A phenylalanine on a helix, flanked by a tryptophan and a tyrosine, marks the centre of the binding site on the target, a putative zinc ribbon domain-containing protein from a Flavobacteriales bacterium. The binder is a nanobody of 118 residues. All structures and binding effects here are computed, not measured.

Target sequence: MGLEKFCQSCMLPKDHEMFEKGTEQDGTENGSYCKLCYVEGEFTQQETIKSAKDMQSFVKGVLKKQGVGKVKRWFYTIGIPRLERWNKN

Starting nanobody: EVQLVESGGGLVQPGRSLTLSCAASGFTFSDSLMGWYRQAPGKQRELVAAIDREDSASADSVKGRFTISRDNAKNSIYLQMNSLRPEDTALYYCAAFLGEYGDDVEYWGQGTQVTVSS

The predicted pose of the binder on its target:
């Protein structure tokens, strides 16, 4: 319910200063995903990120390197399974 | 100075509901990540729920039963606890997660006791 304000793969907020839209193969923008997750019509890192749980672990790792604490890492990632990329079954 | 004051605890029968309140002062409330912890006798404190400006989440152990909310006009957060069980018996702490770099800087008050017993 309000998840539209996030990248539908990794939960990066669309109003975050680092957010840039992902791209389709022809270069047109896809505003549902960020550029870190979706490039030229394909999701990035598909070899290692195959599930919402994989994405949660990946994002928590990135946040930890940025100095984000454990509670905030949990809070920012707990919604990932509900995003469009992962909530298709 | 940061101050967090919990209230609303008490003795209730299983299956009943309680609402906890936490009044906050000494920091910019509306942008802060706030939450509720609980600590049962002989156990470690566990995070129960958290809320930031617009979004909230609950721990799996209480999902579907506990709801956190905030009222920025009153500088307060609340924990609505439904379908209470004896294992929910604990000292409940309001928490603020302040800090921009490095460690989470956690502040919490004295706690409010919730006891669920028949």
């Amino acid at each position: 319910m309000g998840l539209e304000k996030f990248c539908q793969s990794c939960m990066l907020p669309k109003d975050h200063e680092m957010f840039e839209k992902g791209t389709e193969q022809d270069g047109t923008e896809n505003g549902s995903y960020c550029k870190l997750c979706y490039v030229e019509g394909e999701f990035t890192q598909q070899e290692t990120i195959k599930s919402a749980k994989d994405m949660q672990s990946f994002v928590k790792g990135v946040l930890k390197k940025q100095g984000v604490g454990k509670v905030k890492r949990w809070f920012y990632t707990i919604g990932i399974p509900r995003l469009e990329r992962w909530n298709k079954n | 100075e940061v101050q967090l004051v919990e209230s609303g605890g008490g003795l209730v029968q299983p299956g009943r509901s309680l609402t906890l309140s936490c009044a906050a002062s000494g920091f910019t409330f509306s942008d802060s990540l706030m939450g509720w912890y609980r600590q049962a006798p002989g156990k470690q404190r566990e995070l129960v729920a958290a809320i930031d400006r617009e979004d909230s989440a609950s721990a799996d152990s209480v999902k579907g039963r506990f709801t956190i909310s905030r009222d920025n006009a009153k500088n307060s957060i609340y924990l609505q606890m439904n379908s209470l069980r004896p294992e929910d018996t604990a000292l409940y702490y309001c928490a603020a997660f302040l800090g921009e770099y490095g460690d989470d800087v956690e502040y919490w008050g004295q706690g409010t006791q919730v006891t669920v017993s028949s």

Numbering is sequential along each chain and follows no antibody scheme. The central residue, target Phe75, is initially surrounded by the binder's Leu33 in CDR1 and Ala50, Asp52 and Ala57 in CDR2, while CDR3 meets target Val71 and Lys72. Each variant is compared with the parent sequence, the best nanobody so far, and only improvements are carried forward.

## Asp52 to Gly

The binder's Asp52 is changed to Gly, and predicted binding is about the same. Without a side chain, this position nearly loses touch with target Phe75, and binder Ala57 leaves the ring too. Other shifts may compensate: binder Asp55 trades its salt bridge with target Lys5 for contact with the ring, and binder Arg53 pairs with target Asp15.

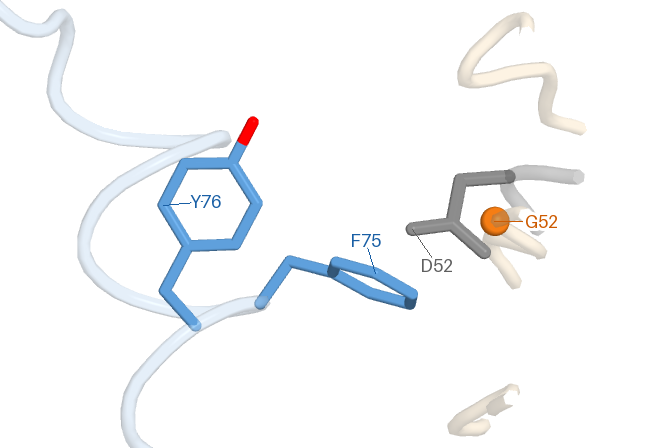
Asp52 to Gly beside target Phe75 and Tyr76, with the old side chain in gray, the new residue in orange and the target's residues in blue. Dashes in these pictures mark polar contacts in a single prediction; the text counts only contacts that most of the models share.

## Leu33 to His and Ala50 to Leu

Leu33 to His with Ala50 to Leu is predicted to reduce affinity. Both original residues lie against target Phe75, and Leu33 also meets target Lys72. The variant cannot be placed reliably on the target, so its contacts are unknown. Added polarity at 33 or crowding at 50 could be responsible.

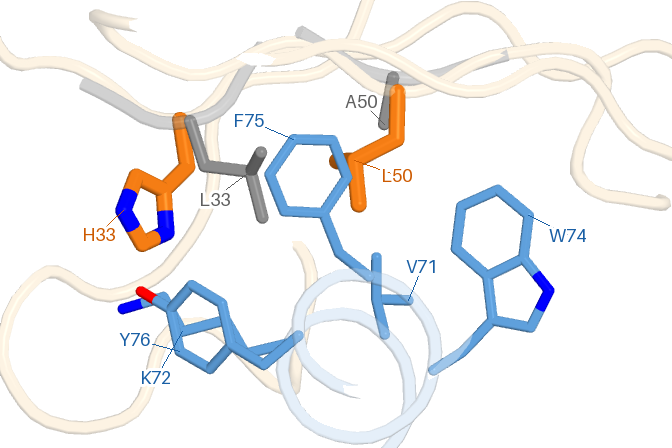
Leu33 to His and Ala50 to Leu, laid onto the parent's pose near target Val71, Lys72, Trp74, Phe75 and Tyr76.

## Leu33 to His and Ile51 to Leu

Swapped into the parent sequence, Leu33 to His and Ile51 to Leu impair modelled binding. Ile51, in CDR2, only grazes target Phe75, and again the variant yields no dependable structure of the complex. Histidine is common to both declines, which suggests that a polar ring is a poor substitute for leucine's hydrocarbon surface, although neither variant isolates it.

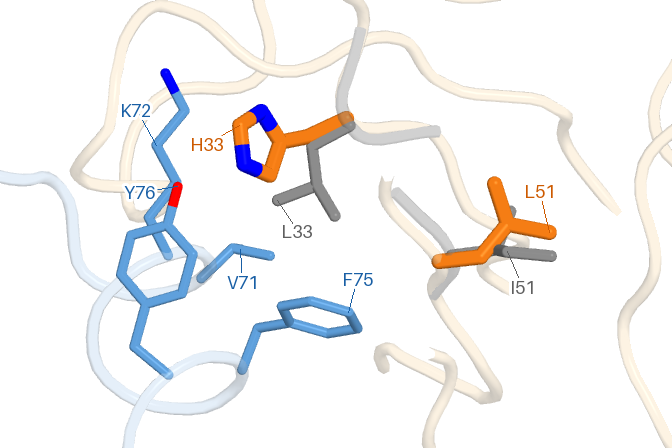
Leu33 to His and Ile51 to Leu, laid onto the parent's pose near target Val71, Lys72, Phe75 and Tyr76.

## Glu54 to Leu

For Glu54 to Leu, the computed verdict is beneficial. This CDR2 position gives up a salt bridge with target Lys5 and rests against target Phe6. Nearby, binder Arg53 pairs with target Asp15, and binder Asp55 switches from target Lys5 to Arg82. Covering an aromatic ring may be worth more than an ion pair that competes with water, though the new bridges may also contribute. Leu54 is carried forward.

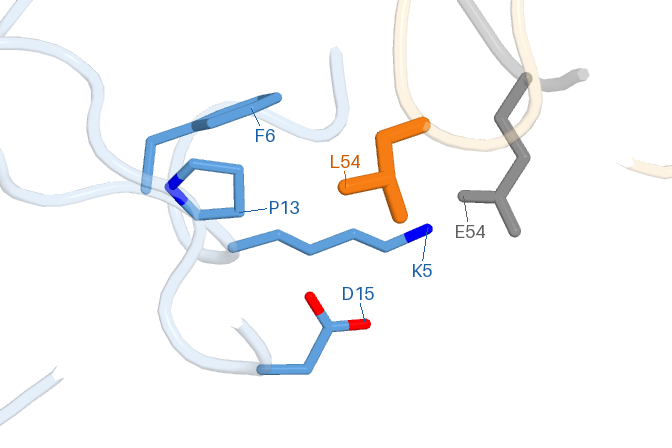
Glu54 to Leu, with target Lys5, Phe6, Pro13 and Asp15.

## Asp52 to Trp

What Asp52 to Trp does to predicted binding is reduce it sharply. Aspartate sits against target Phe75, whereas the tryptophan variant has no trustworthy placement. Since glycine is tolerated here, the likely trouble is the bulk of the indole more than the loss of charge.

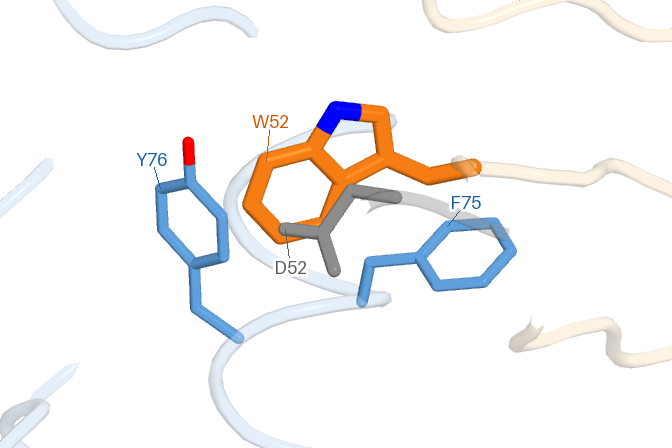
Asp52 to Trp, with target Phe75 and Tyr76.

## Gly99 to Asp

In CDR3, Gly99 is changed to Asp, and the predicted outcome is an improvement. Both residues hydrogen-bond to target Lys72 through their own backbone, so the contacts do not explain the gain. Aspartate may restrain the loop or complement the lysine-rich helix at a distance. Asp99 joins the parent sequence.

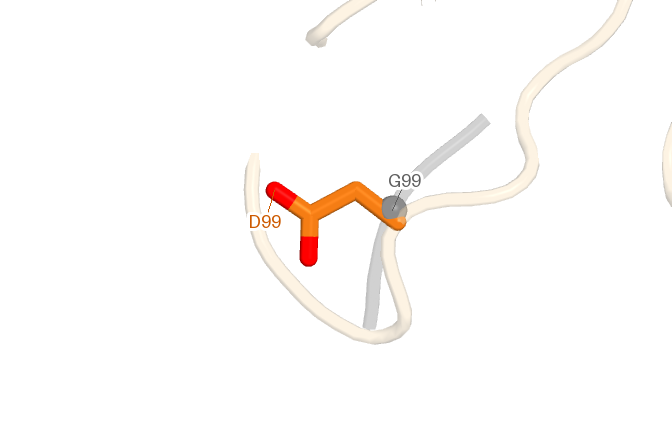
Gly99 to Asp, with no target residue near enough to be drawn.

## Tyr101 to Phe

Tyr101 to Phe, compared with the parent sequence, is predicted to reduce affinity. The CDR3 tyrosine brushes target Gln66, Gly67, Val68 and Lys72. Phenylalanine keeps no consistent contact, although Leu47 in the binder's framework gains one with target Val71. The hydroxyl may help hold the ring beside this stretch of the target.

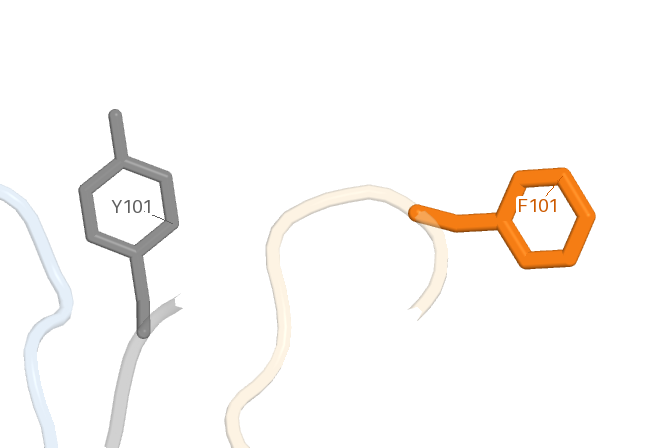
Tyr101 to Phe, with the parent laid onto the new pose and no target residue near enough to be drawn.

## Ser58 to Asn

Introduced into CDR2, Ser58 to Asn impairs computed binding. Serine skims target Trp74, and asparagine adds only a faint touch on target Ile78. Elsewhere, binder Leu47 reaches target Val71, but binder Arg53 loses its bridge to target Asp15 and binder Leu54 leaves target Phe6 and Pro13. The cost may therefore come from a shift of the loop.

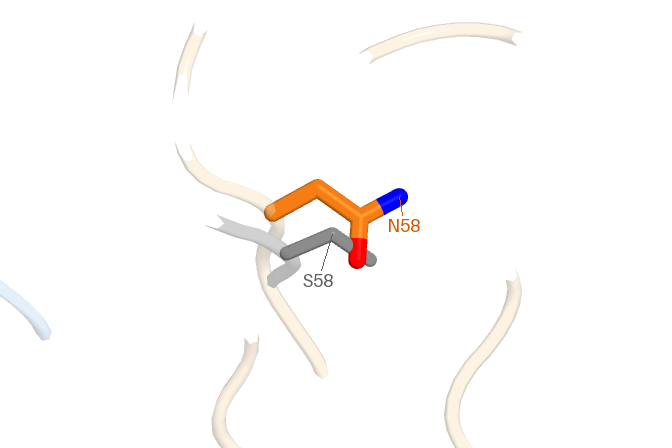
Ser58 to Asn, with no target residue close enough to show.

## Asp52 to Ile and Asp55 to Arg

For Asp52 to Ile with Asp55 to Arg, the predicted verdict is strongly detrimental. In the parent sequence, Asp52 touches target Phe75 and Asp55 pairs with target Arg82. The variant's binding geometry is uncertain. A branched isoleucine could crowd the ring, as tryptophan may, but this variant alone cannot apportion the loss.

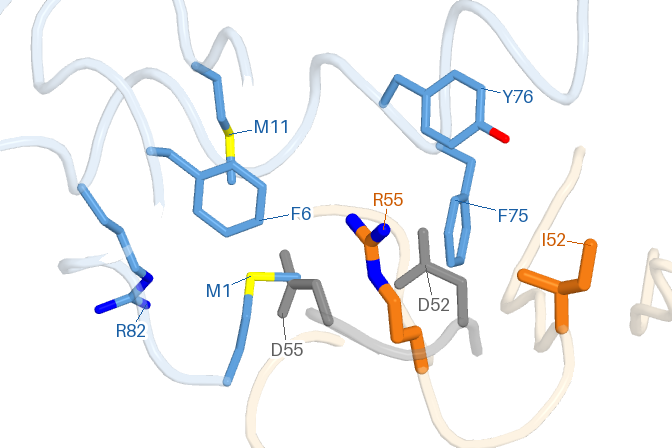
Asp52 to Ile and Asp55 to Arg, with target Phe6, Phe75, Tyr76 and Arg82 among the residues drawn.

## Ser58 to Trp

The effect of Ser58 to Trp on modelled binding is a large reduction. Despite its size, tryptophan makes only the same marginal contact with target Trp74 as serine, and the bridge between binder Asp55 and target Arg82 disappears. As with asparagine, the harm seems to arise elsewhere in CDR2, though the contacts hardly explain its extent.

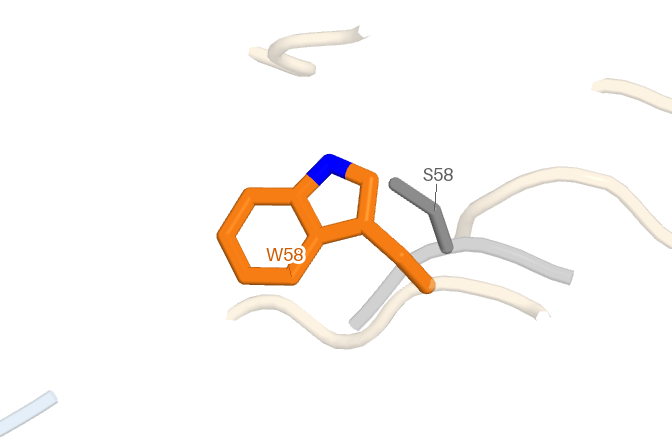
Ser58 to Trp, with no target residue close enough to show.

## Leu33 to Met and Ala59 to Met

Two substitutions are made, Leu33 to Met and Ala59 to Met, and the expected outcome for binding is an improvement. Met33 retains leucine's contacts with target Lys72 and Phe75, while Met59 in CDR2 settles against target Trp74, which alanine scarcely reaches. The backbone of binder Glu100 also gains a hydrogen bond to target Tyr76. Flexible, polarizable methionine generally suits aromatic surfaces, but neither substitution can be credited alone. Both are kept.

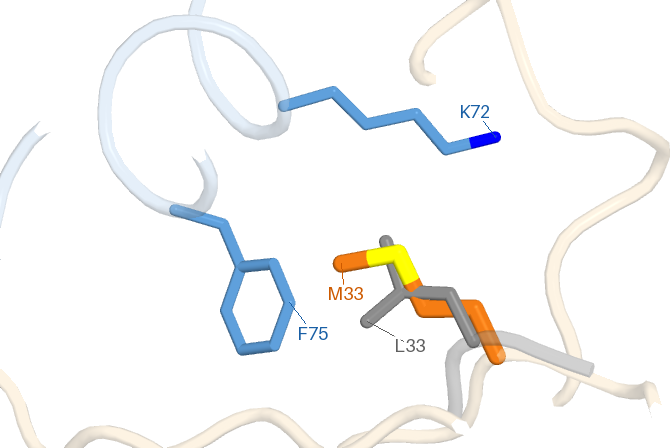
Leu33 to Met, with target Lys72 and Phe75.

## Asp55 to Arg

Asp55 to Arg, on its own, is predicted to enhance affinity. The salt bridge with target Arg82 gives way to contacts with target Phe6, Phe75 and Tyr76, plus a hydrogen bond to that tyrosine's backbone. Arginine's long chain and flat guanidinium group can lie along rings while donating hydrogen bonds, which plausibly outweighs the lost ion pair. This points to Ile52 as the liability in the earlier pairing, although the parent sequence has since changed. Arg55 is carried forward.

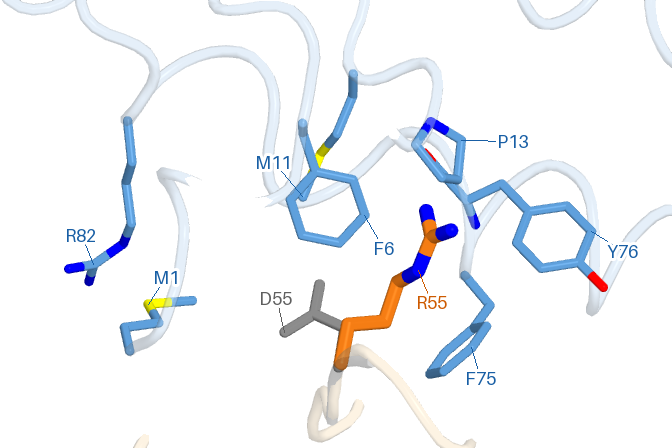
Asp55 to Arg, with target Phe6, Phe75, Tyr76, Arg82 and their neighbours.

## Ala50 to Phe

Swapped into the parent sequence, Ala50 to Phe impairs predicted binding. Alanine meets only target Phe75, while phenylalanine also reaches target Val71 and Lys72. Further contacts appear elsewhere, but binder Tyr101 loses its main-chain hydrogen bond with target Gly69. A large ring here may alter how the nanobody sits, so that more contact does not mean a better fit.

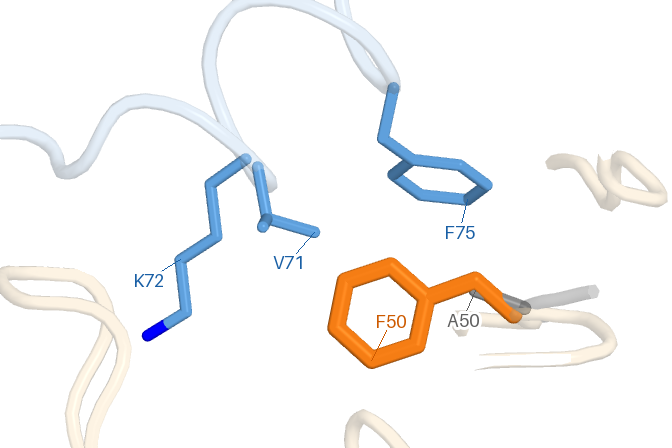
Ala50 to Phe, with target Val71, Lys72 and Phe75.

## Ser56 to Gly

For Ser56 to Gly, the computed verdict is inconsequential. This CDR2 serine lies at the fringe of target Phe75, as does glycine, which also grazes target Met1. The hydroxyl appears to contribute little.

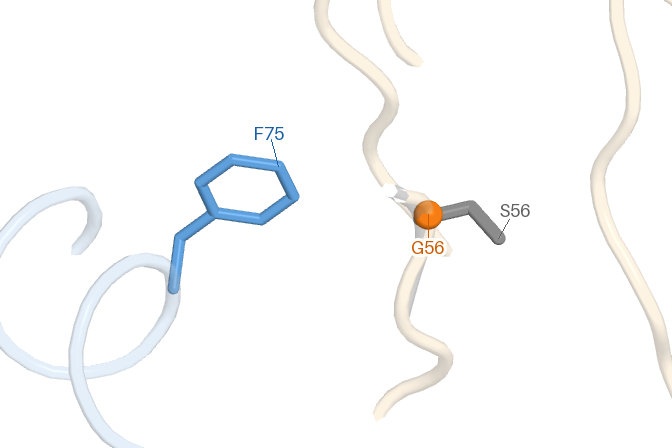
Ser56 to Gly, with target Phe75.

## Gly102 to Val

What Gly102 to Val does to predicted binding is essentially nothing. This CDR3 position hydrogen-bonds to target Lys72 through its backbone, and valine preserves that bond without adding a contact.

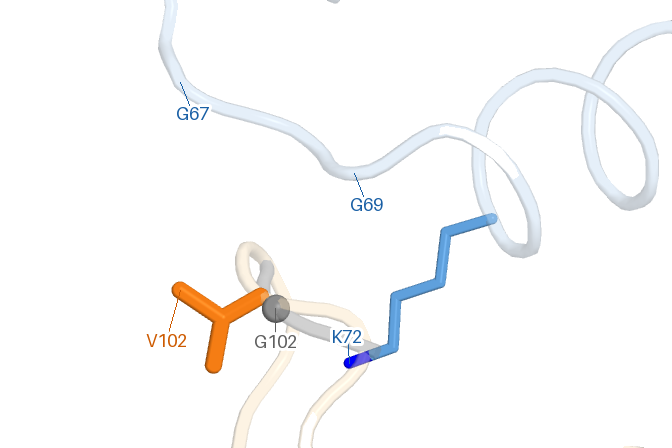
Gly102 to Val, with target Gly67, Gly69 and Lys72.

## Ser58 to Leu

Ser58 is changed to Leu, with no appreciable change in modelled binding. Contact with target Trp74 stays slight, and binder Phe97 gains contact with target Val71. Unlike asparagine and tryptophan, leucine costs CDR2 no interactions. Size alone therefore cannot explain this position, and the altered parent sequence may matter.

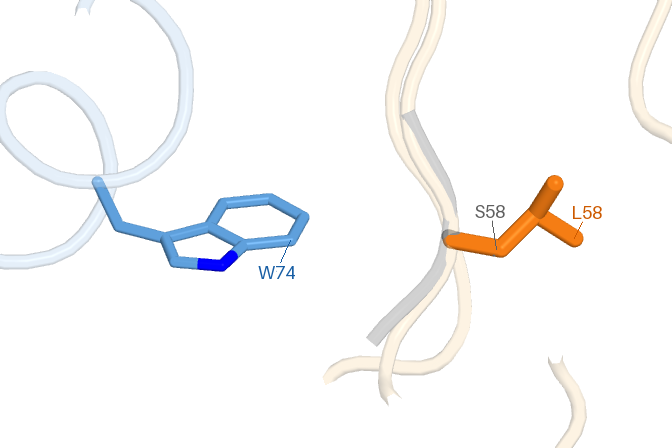
Ser58 to Leu, with target Trp74.

## Ser56 to Asn

Ser56 to Asn is predicted to preserve affinity. Asparagine, like serine and glycine, hardly reaches target Phe75, consistent with a peripheral position. Serine stays.

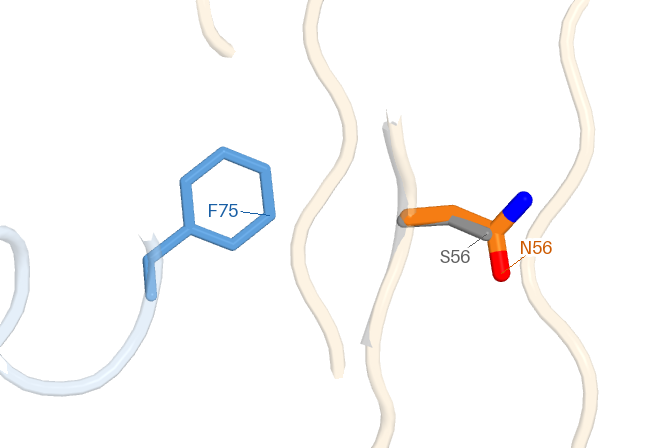
Ser56 to Asn, with target Phe75.

## The resulting interface

The best design combines Leu33 to Met, Glu54 to Leu, Asp55 to Arg, Ala59 to Met and Gly99 to Asp. It is predicted to bind far better than the start, with a confidently modelled interface.

Final sequence: EVQLVESGGGLVQPGRSLTLSCAASGFTFSDSMMGWYRQAPGKQRELVAAIDRLRSASMDSVKGRFTISRDNAKNSIYLQMNSLRPEDTALYYCAAFLDEYGDDVEYWGQGTQVTVSS

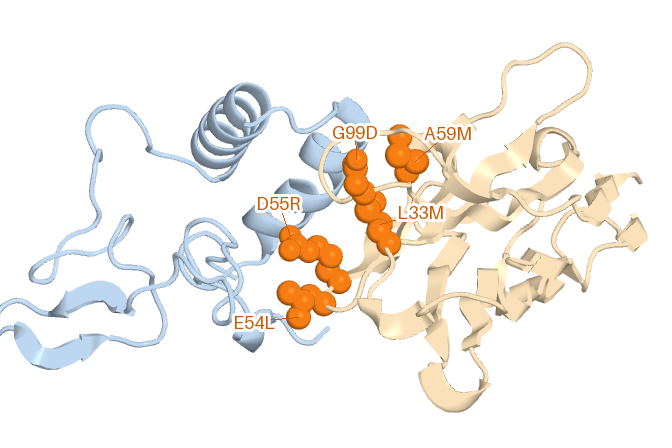
The final complex, with the target in pale blue, the binder in pale orange and the side chains that differ from the start as orange spheres.

The predictions favor a binder that covers the target's aromatic residues without crowding them. Around target Phe75, that means a flexible nonpolar side chain at binder position 33 and small residues at 50 and 52. Binder Leu47, Ala57 and Met59 cover target Trp74, binder Leu54 covers target Phe6 and Pro13, and binder Arg55 spans target Phe6, Phe75 and Tyr76. Beside this patch, binder Arg53 pairs with target Asp15, while CDR3 hydrogen-bonds to target Gly69 through Lys72 and to Tyr76, with aspartate favored at binder position 99 and tyrosine at 101.

Binder positions 56 and 102 tolerate the substitutions tried. The predictions disfavor bulk at 50 or 52, asparagine or tryptophan at 58, removal of the Tyr101 hydroxyl and, probably, histidine at 33.